# Substitutions in a minibinder against a THAP4-like heme-binding β-barrel protein

The target is a THAP4-like heme-binding β-barrel domain-containing protein from Anaerolineae.

Target sequence: MGPGSACPTDQSAYNGAVGSKQSGDRMIHEQVDFLQHLIGTWEGFGHAEYPTIAPTRYREVLIFRVHPDKPMLQVEQKTWRQHTDLSESLLHWEFGFMRQADEAHYDWTNTQNNGRIEVMRGHFGLNGQQVIGDFSTETFANDPRMIEATRRLVLDGDQLRYTLSMATNAHPSLRIHLEGDLRRTISP

Starting binder sequence: SEAEKAREKLKEELKDLFEKVRDDGDKEAFEKAEKALEDFAKKNTDAESRAAFIRLYDKLYDDAVFP

A model of the two together, with the target as the first chain:
């Protein structure tokens, strides 16, 4: 199915079914508010691998929330290491916002449990029915070990997969660090 | 107390391991440190020991540059 996700037709008296909807809806005709696809609670598991750690699996809850008075998303990510006795320890905790910065670009900013701050810039696009988001960190603060990081989000209906790659002073080649596979469990 | 002695022993054991993780990215040191922390937590469940575990576990992952 091609881009038929574009909202067809509105009721217009001119030349058939021309809608009288607001220009925002009409201009978009892509009918894709990329941020809207992210809204909800996403749960699942991820895999962590890096030269400094043993490969490990983690549990994740990722939440994108919207407030009706702001055109942006609040983003919260928590991950846990599950120990052999089934107890869990929180590994990663980050909190921030994602917003559309201009027609083509999005900002994603966050702060993390170790004090690291990231200002990321990215874009979204469609690949068939998948929504693909690609972000790169423009600025790191409060963690001088970081050289480069990227995040890719692949959204397919109620499935969200992501990859995080990073380079550090100790390992300066960009390489995949995290891969997550999440499902939407609570949808606003 | 036994728990206090265990906490002091753990901190001493972890000192060199944490330095290797932070400074050298030493994966073997990481694995040893994580195991020592888990073993400590199984034997020492009082509130102070749990607080020590939380702080040291967080430090281990931060030293390994884990996001």
């Amino acid at each position: 199915m091609g881009p038929g996700s574009a909202c067809p037709t509105d009721q217009s008296a001119y030349n058939g079914a021309v809608g009288s909807k607001q220009s925002g809806d009409r201009m978009i005709h892509e009918q894709v508010d990329f941020l809207q696809h992210l809204i909800g609670t996403w749960e699942g598991f991820g895999h962590a691998e890096y030269p400094t750690i043993a490969p490990t699996r983690y549990r994740e809850v990722l939440i994108f929330r919207v407030h009706p008075d702001k055109p942006m998303l609040q983003v919260e990510q928590k991950t846990w290491r599950q120990h052999t006795d089934l107890s869990e320890s929180l590994l990663h905790w980050e909190f921030g916002f994602m917003r559309q910065a201009d027609e083509a670009h999005y900002d994603w900013t966050n702060t993390q449990n170790n004090g690291r701050i990231e200002v990321m810039r990215g874009h979204f696009g469609l690949n068939g029915q998948q929504v693909i988001g690609d972000f790169s960190t423009e600025t790191f603060a409060n963690d001088p070990r970081m050289i480069e990081a990227t995040r890719r989000l692949v959204l397919d209906g109620d499935q969200l997969r992501y990859t995080l790659s990073m380079a550090t002073n100790a390992h300066p080649s960009l390489r995949i660090h995290l891969e997550g596979d999440l499902r939407r469990t609570i949808s606003p | 107390s036994e728990a206090e002695k265990a906490r002091e022993k753990l901190k001493e054991e972890l000192k060199d391991l944490f330095e290797k993780v932070r400074d050298d990215g030493d994966k073997e040191a990481f694995e040893k440190a994580e195991k020592a922390l888990e073993d400590f937590a199984k034997k020492n469940t009082d509130a102070e020991s749990r607080a020590a575990f939380i702080r040291l576990y967080d430090k281990l992952y931060d030293d390994a540059v884990f996001p």

All structures and effects described here are computed predictions, unverified by experiment.

## F30Y, A41L and K42L

Together, these helix 2 substitutions are predicted to strongly destabilize the complex. In the starting binder, Phe30 rests against target Ile53, Lys42 grazes target Thr84, and Ala41 has no consistent partner. The variant cannot be placed reliably, and the old contacts do not explain why. The starting binder remains the template, the best design so far.

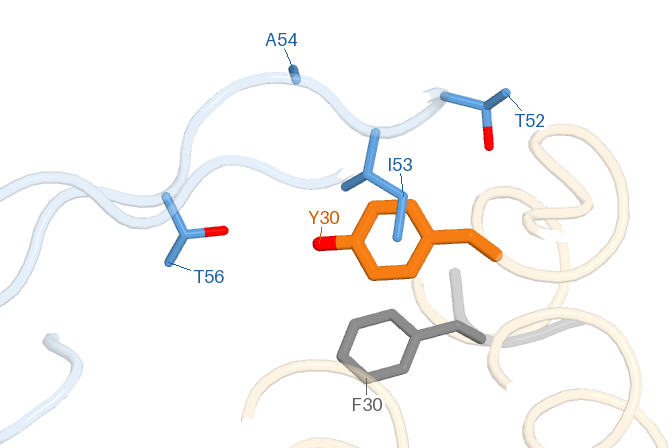
F30Y near target Thr52, Ile53, Ala54 and Thr56, with the old side chain gray, the new one orange and target residues blue. Dashes in these pictures mark polar contacts in a single prediction; a bond that most other predictions lack is treated as absent in the text.

## F53L, Y57R and D62L

This helix 3 variant is predicted to destabilize the complex and is dropped. Binder Tyr57 lies against target His83 and Ser89, which binder Phe53 only brushes. Binder Asp62 hydrogen-bonds to target Asn114 and forms a salt bridge with target Arg145. Leucine can do neither, a plausible cost, but the variant's position is uncertain and no substitution is isolated.

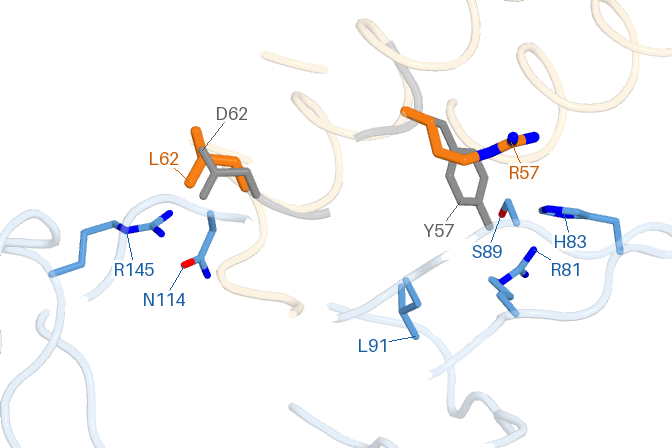
D62L and Y57R with target Arg81, His83, Ser89, Leu91, Asn114 and Arg145.

## A41L, K42L and P67F

The combination is predicted to stabilize the complex and becomes the template. The binder shifts, and its two new leucines cover a target strand end and loop: Leu41 meets His83 and Asp85, and Leu42 meets Thr84 and Asp85. At the binder's C terminus, Phe67 contacts target Thr52 and Ala170, whereas Pro67 contacted target His92, Met166 and His177. Binder Arg50 gains hydrogen bonds to target Ser87 and the Glu88 backbone. These gains apparently outweigh lost packing at binder Lys27, Glu31 and Tyr57.

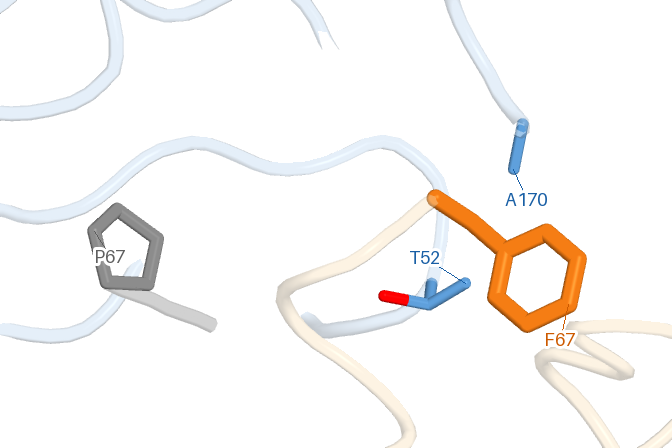
P67F near target Thr52 and Ala170, with the old binder overlaid on the new pose.

## F30L

Marked destabilization is predicted for F30L, so the template keeps Phe30. That ring lies against Ile53 in a target loop, while the leucine variant has no dependable binding position. Hydrophobicity alone seems insufficient here, perhaps because leucine lacks the reach and flat face of a ring.

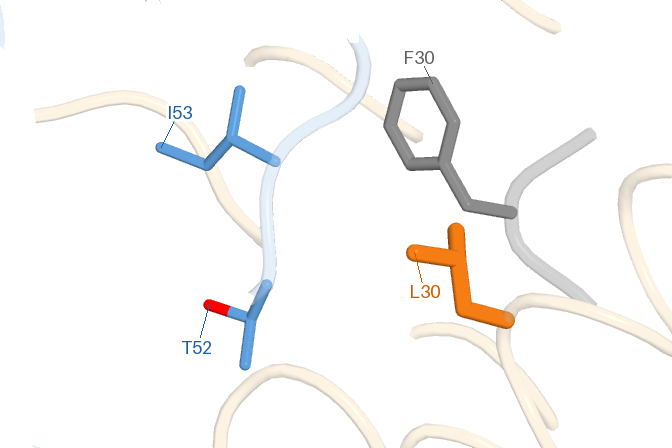
F30L beside target Thr52 and Ile53.

## F53W, D58W and D63W

Placing three tryptophans on helix 3 is predicted to destabilize the complex severely, and none is retained. In the template, Phe53 contacts target His83, while Asp58 and Asp63 only skim target Leu90 and Arg145, respectively. The bulky rings may crowd the interface, although no reliable arrangement emerges to show this.

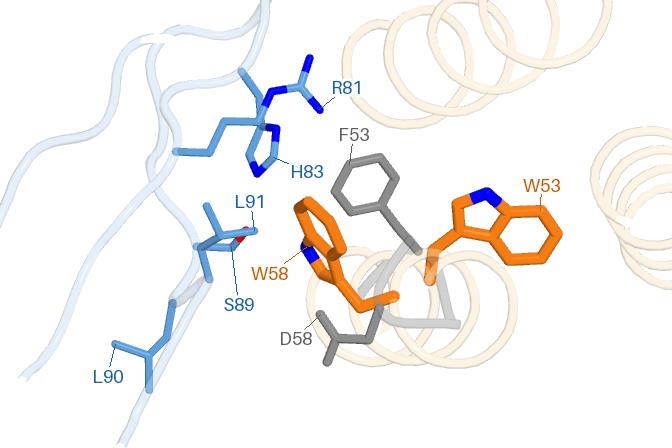
D58W and F53W overlaid on the template's pose, near target Arg81, His83, Ser89, Leu90 and Leu91.

## F30Y

On its own, F30Y is predicted to stabilize the complex and is carried forward. Tyrosine preserves the ring's contact with target Ile53, and its hydroxyl has no evident partner, so the benefit may be indirect. Target Arg81 trades binder Glu34 and Tyr57 for a salt bridge with binder Asp58, and Tyr57 regains target His83. The new template differs from the unfavorable first variant only by P67F, which suggests that Phe67 is important in this background.

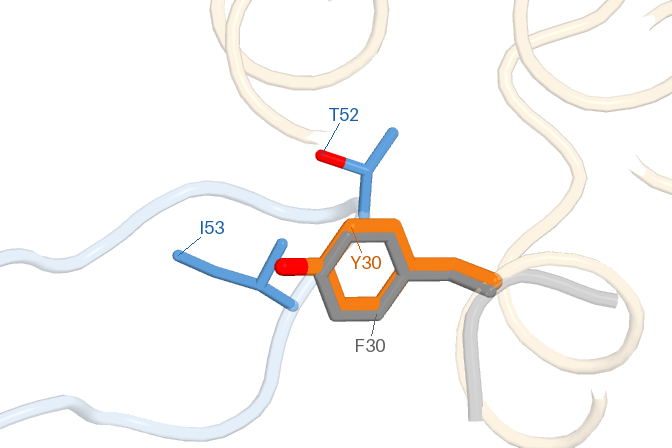
F30Y beside target Thr52 and Ile53.

## Y57I, Y61H and D63A

A more stable complex is predicted with these helix 3 substitutions, and all three enter the template. Like the tyrosine it replaces, binder His61 contacts target Leu91, but it also hydrogen-bonds to and rests against target Arg81. Its smaller, polar ring may suit this boundary between nonpolar and charged surface. Binder Ile57 largely withdraws from target Arg81 and His83, and Ala63 gives up a salt bridge with target Arg145. As the binder moves, its Glu34 replaces Asp58 as the partner of target Arg81, and its Lys27 and Tyr30 gain contacts with target Ile53 and Ala54, respectively. The individual contributions cannot be separated.

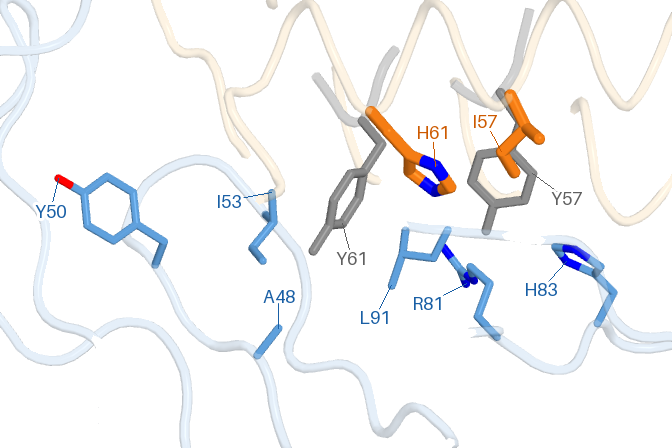
Y61H and Y57I with target Ala48, Tyr50, Ile53, Arg81, His83 and Leu91.

## L41Y, A63G and F67L

This variant is predicted to be much less stable in complex and is discarded. In the current template, Phe67 sits among target Tyr58, Thr79, Leu91, His92 and Leu178. Leu67 keeps only the last two of these and adds target Leu164, so it may fill the site less well. Binder Tyr41 retains target His83 and hydrogen-bonds to target Ser87, but loses target Asp85, and binder Arg50 loses its own bond to Ser87. Binder Gly63 remains peripheral, though glycine could weaken the helix.

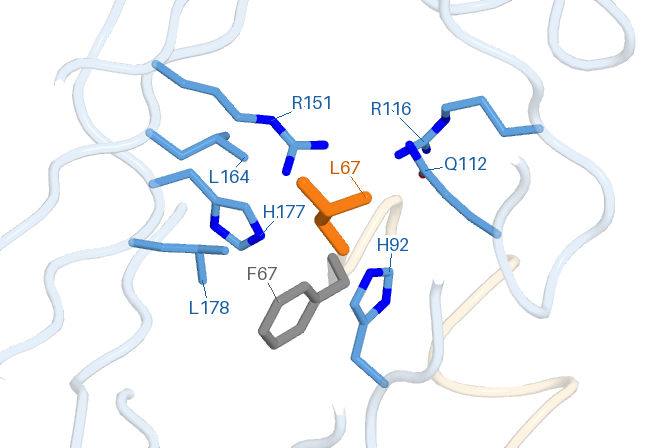
F67L with target His92, Gln112, Arg116, Arg151, Leu164, His177 and Leu178.

## A36K

Predicted stability is essentially unchanged by A36K, and the template keeps alanine. Neither side chain at this helix 2 position makes a persistent contact with the target, which probably explains why the added length and charge matter little.

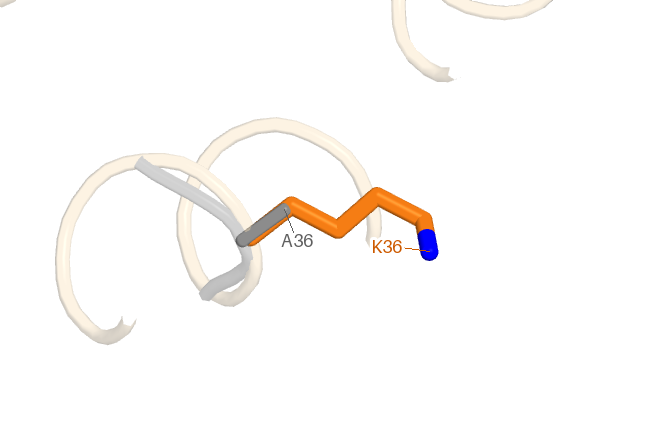
A36K, with no target residue close enough to be drawn.

## G25T, A64Q and F67K

These substitutions are predicted to destabilize the complex substantially and are not adopted. Template Gly25 lies in a loop just within reach of target Pro51 and Thr52, and template Ala64 hydrogen-bonds to target Thr52 through its backbone. No credible placement is found for the variant. Putting a charged lysine into the largely nonpolar site of binder Phe67 is one likely cause, but the other two substitutions may contribute.

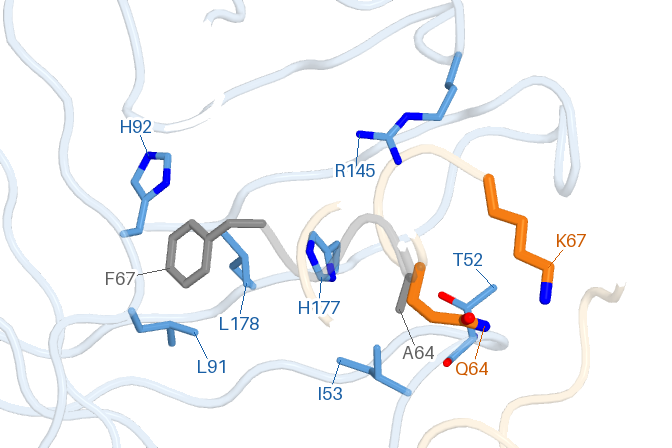
F67K and A64Q overlaid on the template's pose, near target Thr52, Ile53, Leu91, His92, Arg145, His177 and Leu178.

## K27Y, L42H and R50N

A large loss of complex stability is predicted, leaving the template unchanged. Each replaced residue has target partners: Lys27 lies along Pro51, Thr52 and Ile53, Leu42 covers Thr84 and Asp85, and Arg50 hydrogen-bonds to Ser87 and the Glu88 backbone. Asparagine may be too short to maintain those bonds, but the variant's uncertain position prevents assigning the loss to any one site.

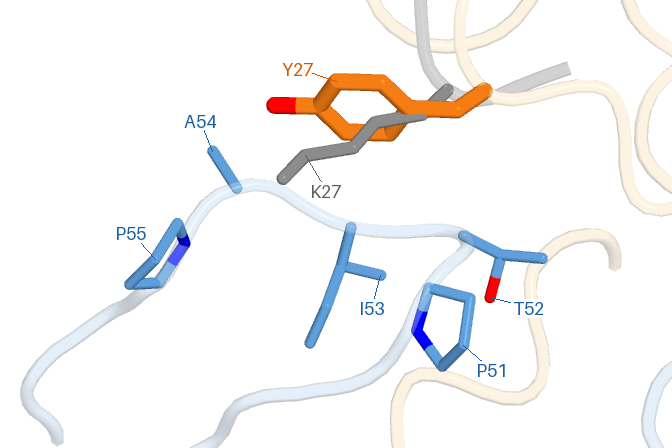
K27Y beside target Pro51, Thr52, Ile53, Ala54 and Pro55.

## Y30T

Y30T is predicted to destabilize the complex, so tyrosine stays. Binder Thr30 gains a hydrogen bond to the backbone of target Thr52 but forfeits the ring's packing against target Ile53 and Ala54. Farther away, binder Phe67 loses contact with target Tyr58. Together with F30L, this suggests that the target loop prefers an aromatic partner.

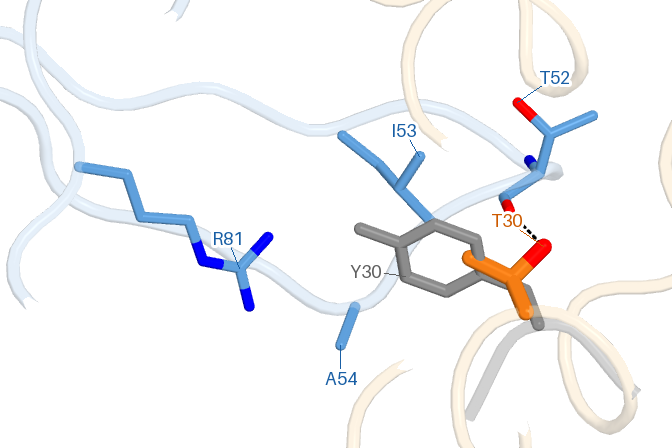
Y30T with target Thr52, Ile53, Ala54 and Arg81.

## Y30L, A64N and F67T

The complex is predicted to be greatly destabilized by this set, which is rejected. It removes the binder ring covering target Ile53 and Ala54 and the one lodged near target Leu91 and Leu178. It also alters binder residue 64, whose backbone bonds to target Thr52. The variant has no well-defined position, as seen earlier with leucine alone at binder position 30.

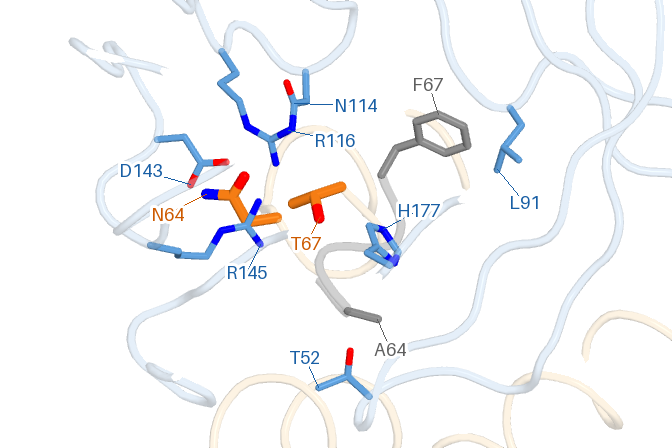
F67T and A64N overlaid on the template's pose, near target Thr52, Leu91, Asn114, Arg116, Asp143, Arg145 and His177.

## E34D

Shortening this helix 2 side chain is predicted to stabilize the complex, and Asp34 joins the template. Both acids form a salt bridge with target Arg81, and aspartate may do so with less flexibility to lose. Binder His61 no longer rests against that arginine, and the backbone hydrogen bond to target His177 passes from binder Phe66 to Phe67. These small rearrangements do not clearly account for the gain.

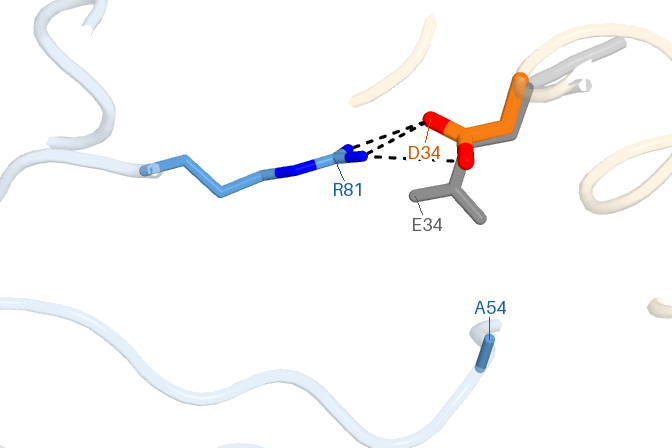
E34D with target Ala54 and Arg81.

## G25E

The prediction for G25E is a destabilized complex, and glycine is kept. Binder Glu25 reaches target Ala170, whereas glycine only grazes target Pro51 and Thr52. The new contact offers no partner for the charge, and the binder loop may depend on backbone angles that glycine adopts most easily.

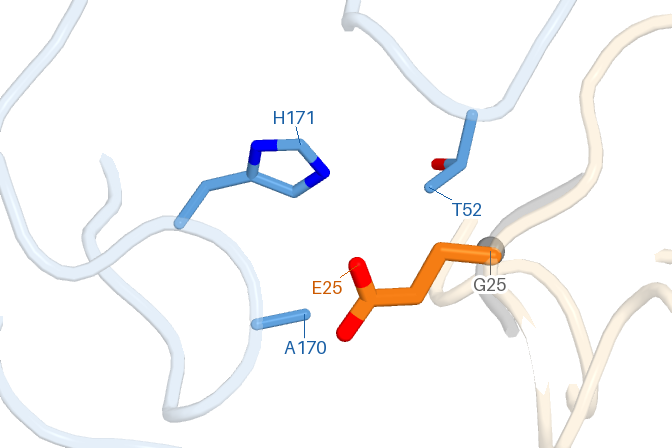
G25E near target Thr52, Ala170 and His171.

## V65F

V65F is predicted neither to stabilize nor to destabilize the complex appreciably, and valine remains. In the binder's tail, Val65 contacts target Arg145 and Met166. Phe65 adds target Tyr50, Met146, Thr168 and Ala170, along with a backbone hydrogen bond to target His177. However, binder Asp62 now lies near target Asp143, and repulsion between them may offset the wider packing.

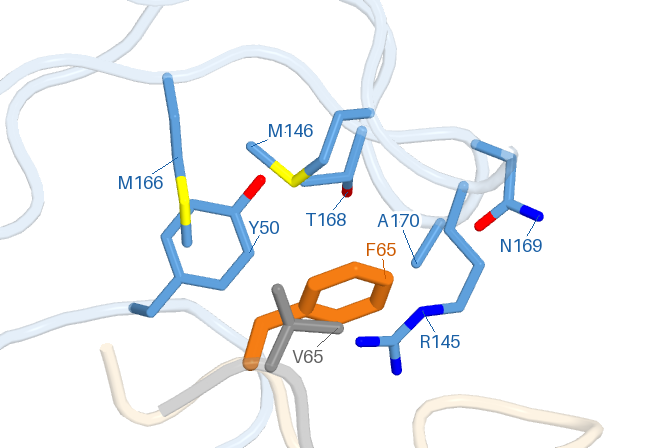
V65F with target Tyr50, Arg145, Met146, Met166, Thr168, Asn169 and Ala170.

## Final design and target preferences

The best design carries F30Y, E34D, A41L, K42L, Y57I, Y61H, D63A and P67F. Its interface is modelled with confidence, and its complex is predicted to be far more stable than the starting one.

Final binder sequence: SEAEKAREKLKEELKDLFEKVRDDGDKEAYEKADKALEDFLLKNTDAESRAAFIRLIDKLHDAAVFF

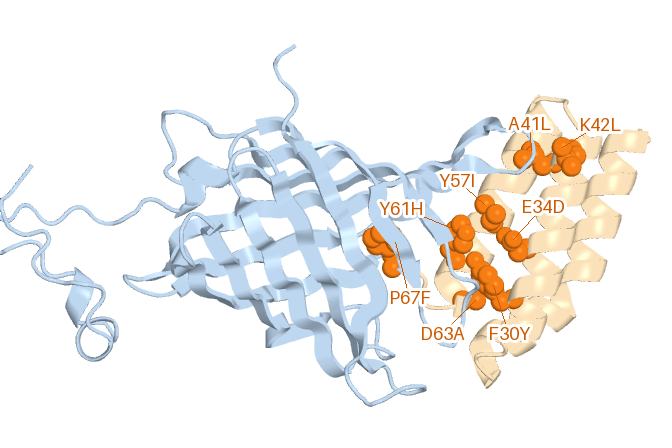
The final complex, with the target pale blue, the binder pale orange and side chains that differ from the start as orange spheres.

The predictions favor aromatic binder residues in two places: position 30, preferably tyrosine, against target Ile53 and Ala54, and position 67, where phenylalanine sits among target Tyr58, Thr79, Leu91, His92 and Leu178. The neighboring binder Phe66, never varied, contacts target Ala48, Ile53, Thr56 and Leu91.

Polar partners complete the modelled interface. Target Arg81 pairs with binder Asp34, which is preferred to glutamate, and with binder Glu38 and His61. Binder Asp62 engages target Asn114 and Arg145, and binder Arg50 engages target Ser87 and Glu88. Leucines at binder positions 41 and 42 cover target His83 to Asp85. Support for these leucines and for Arg50, His61 and Asp62 comes only from combined substitutions.

The predictions argue against leucine or threonine at binder position 30 and glutamate at 25. Less directly, they also argue against smaller or charged residues at 67 and several tryptophans on helix 3. Lysine at 36 and phenylalanine at 65 appear tolerated but bring no expected gain.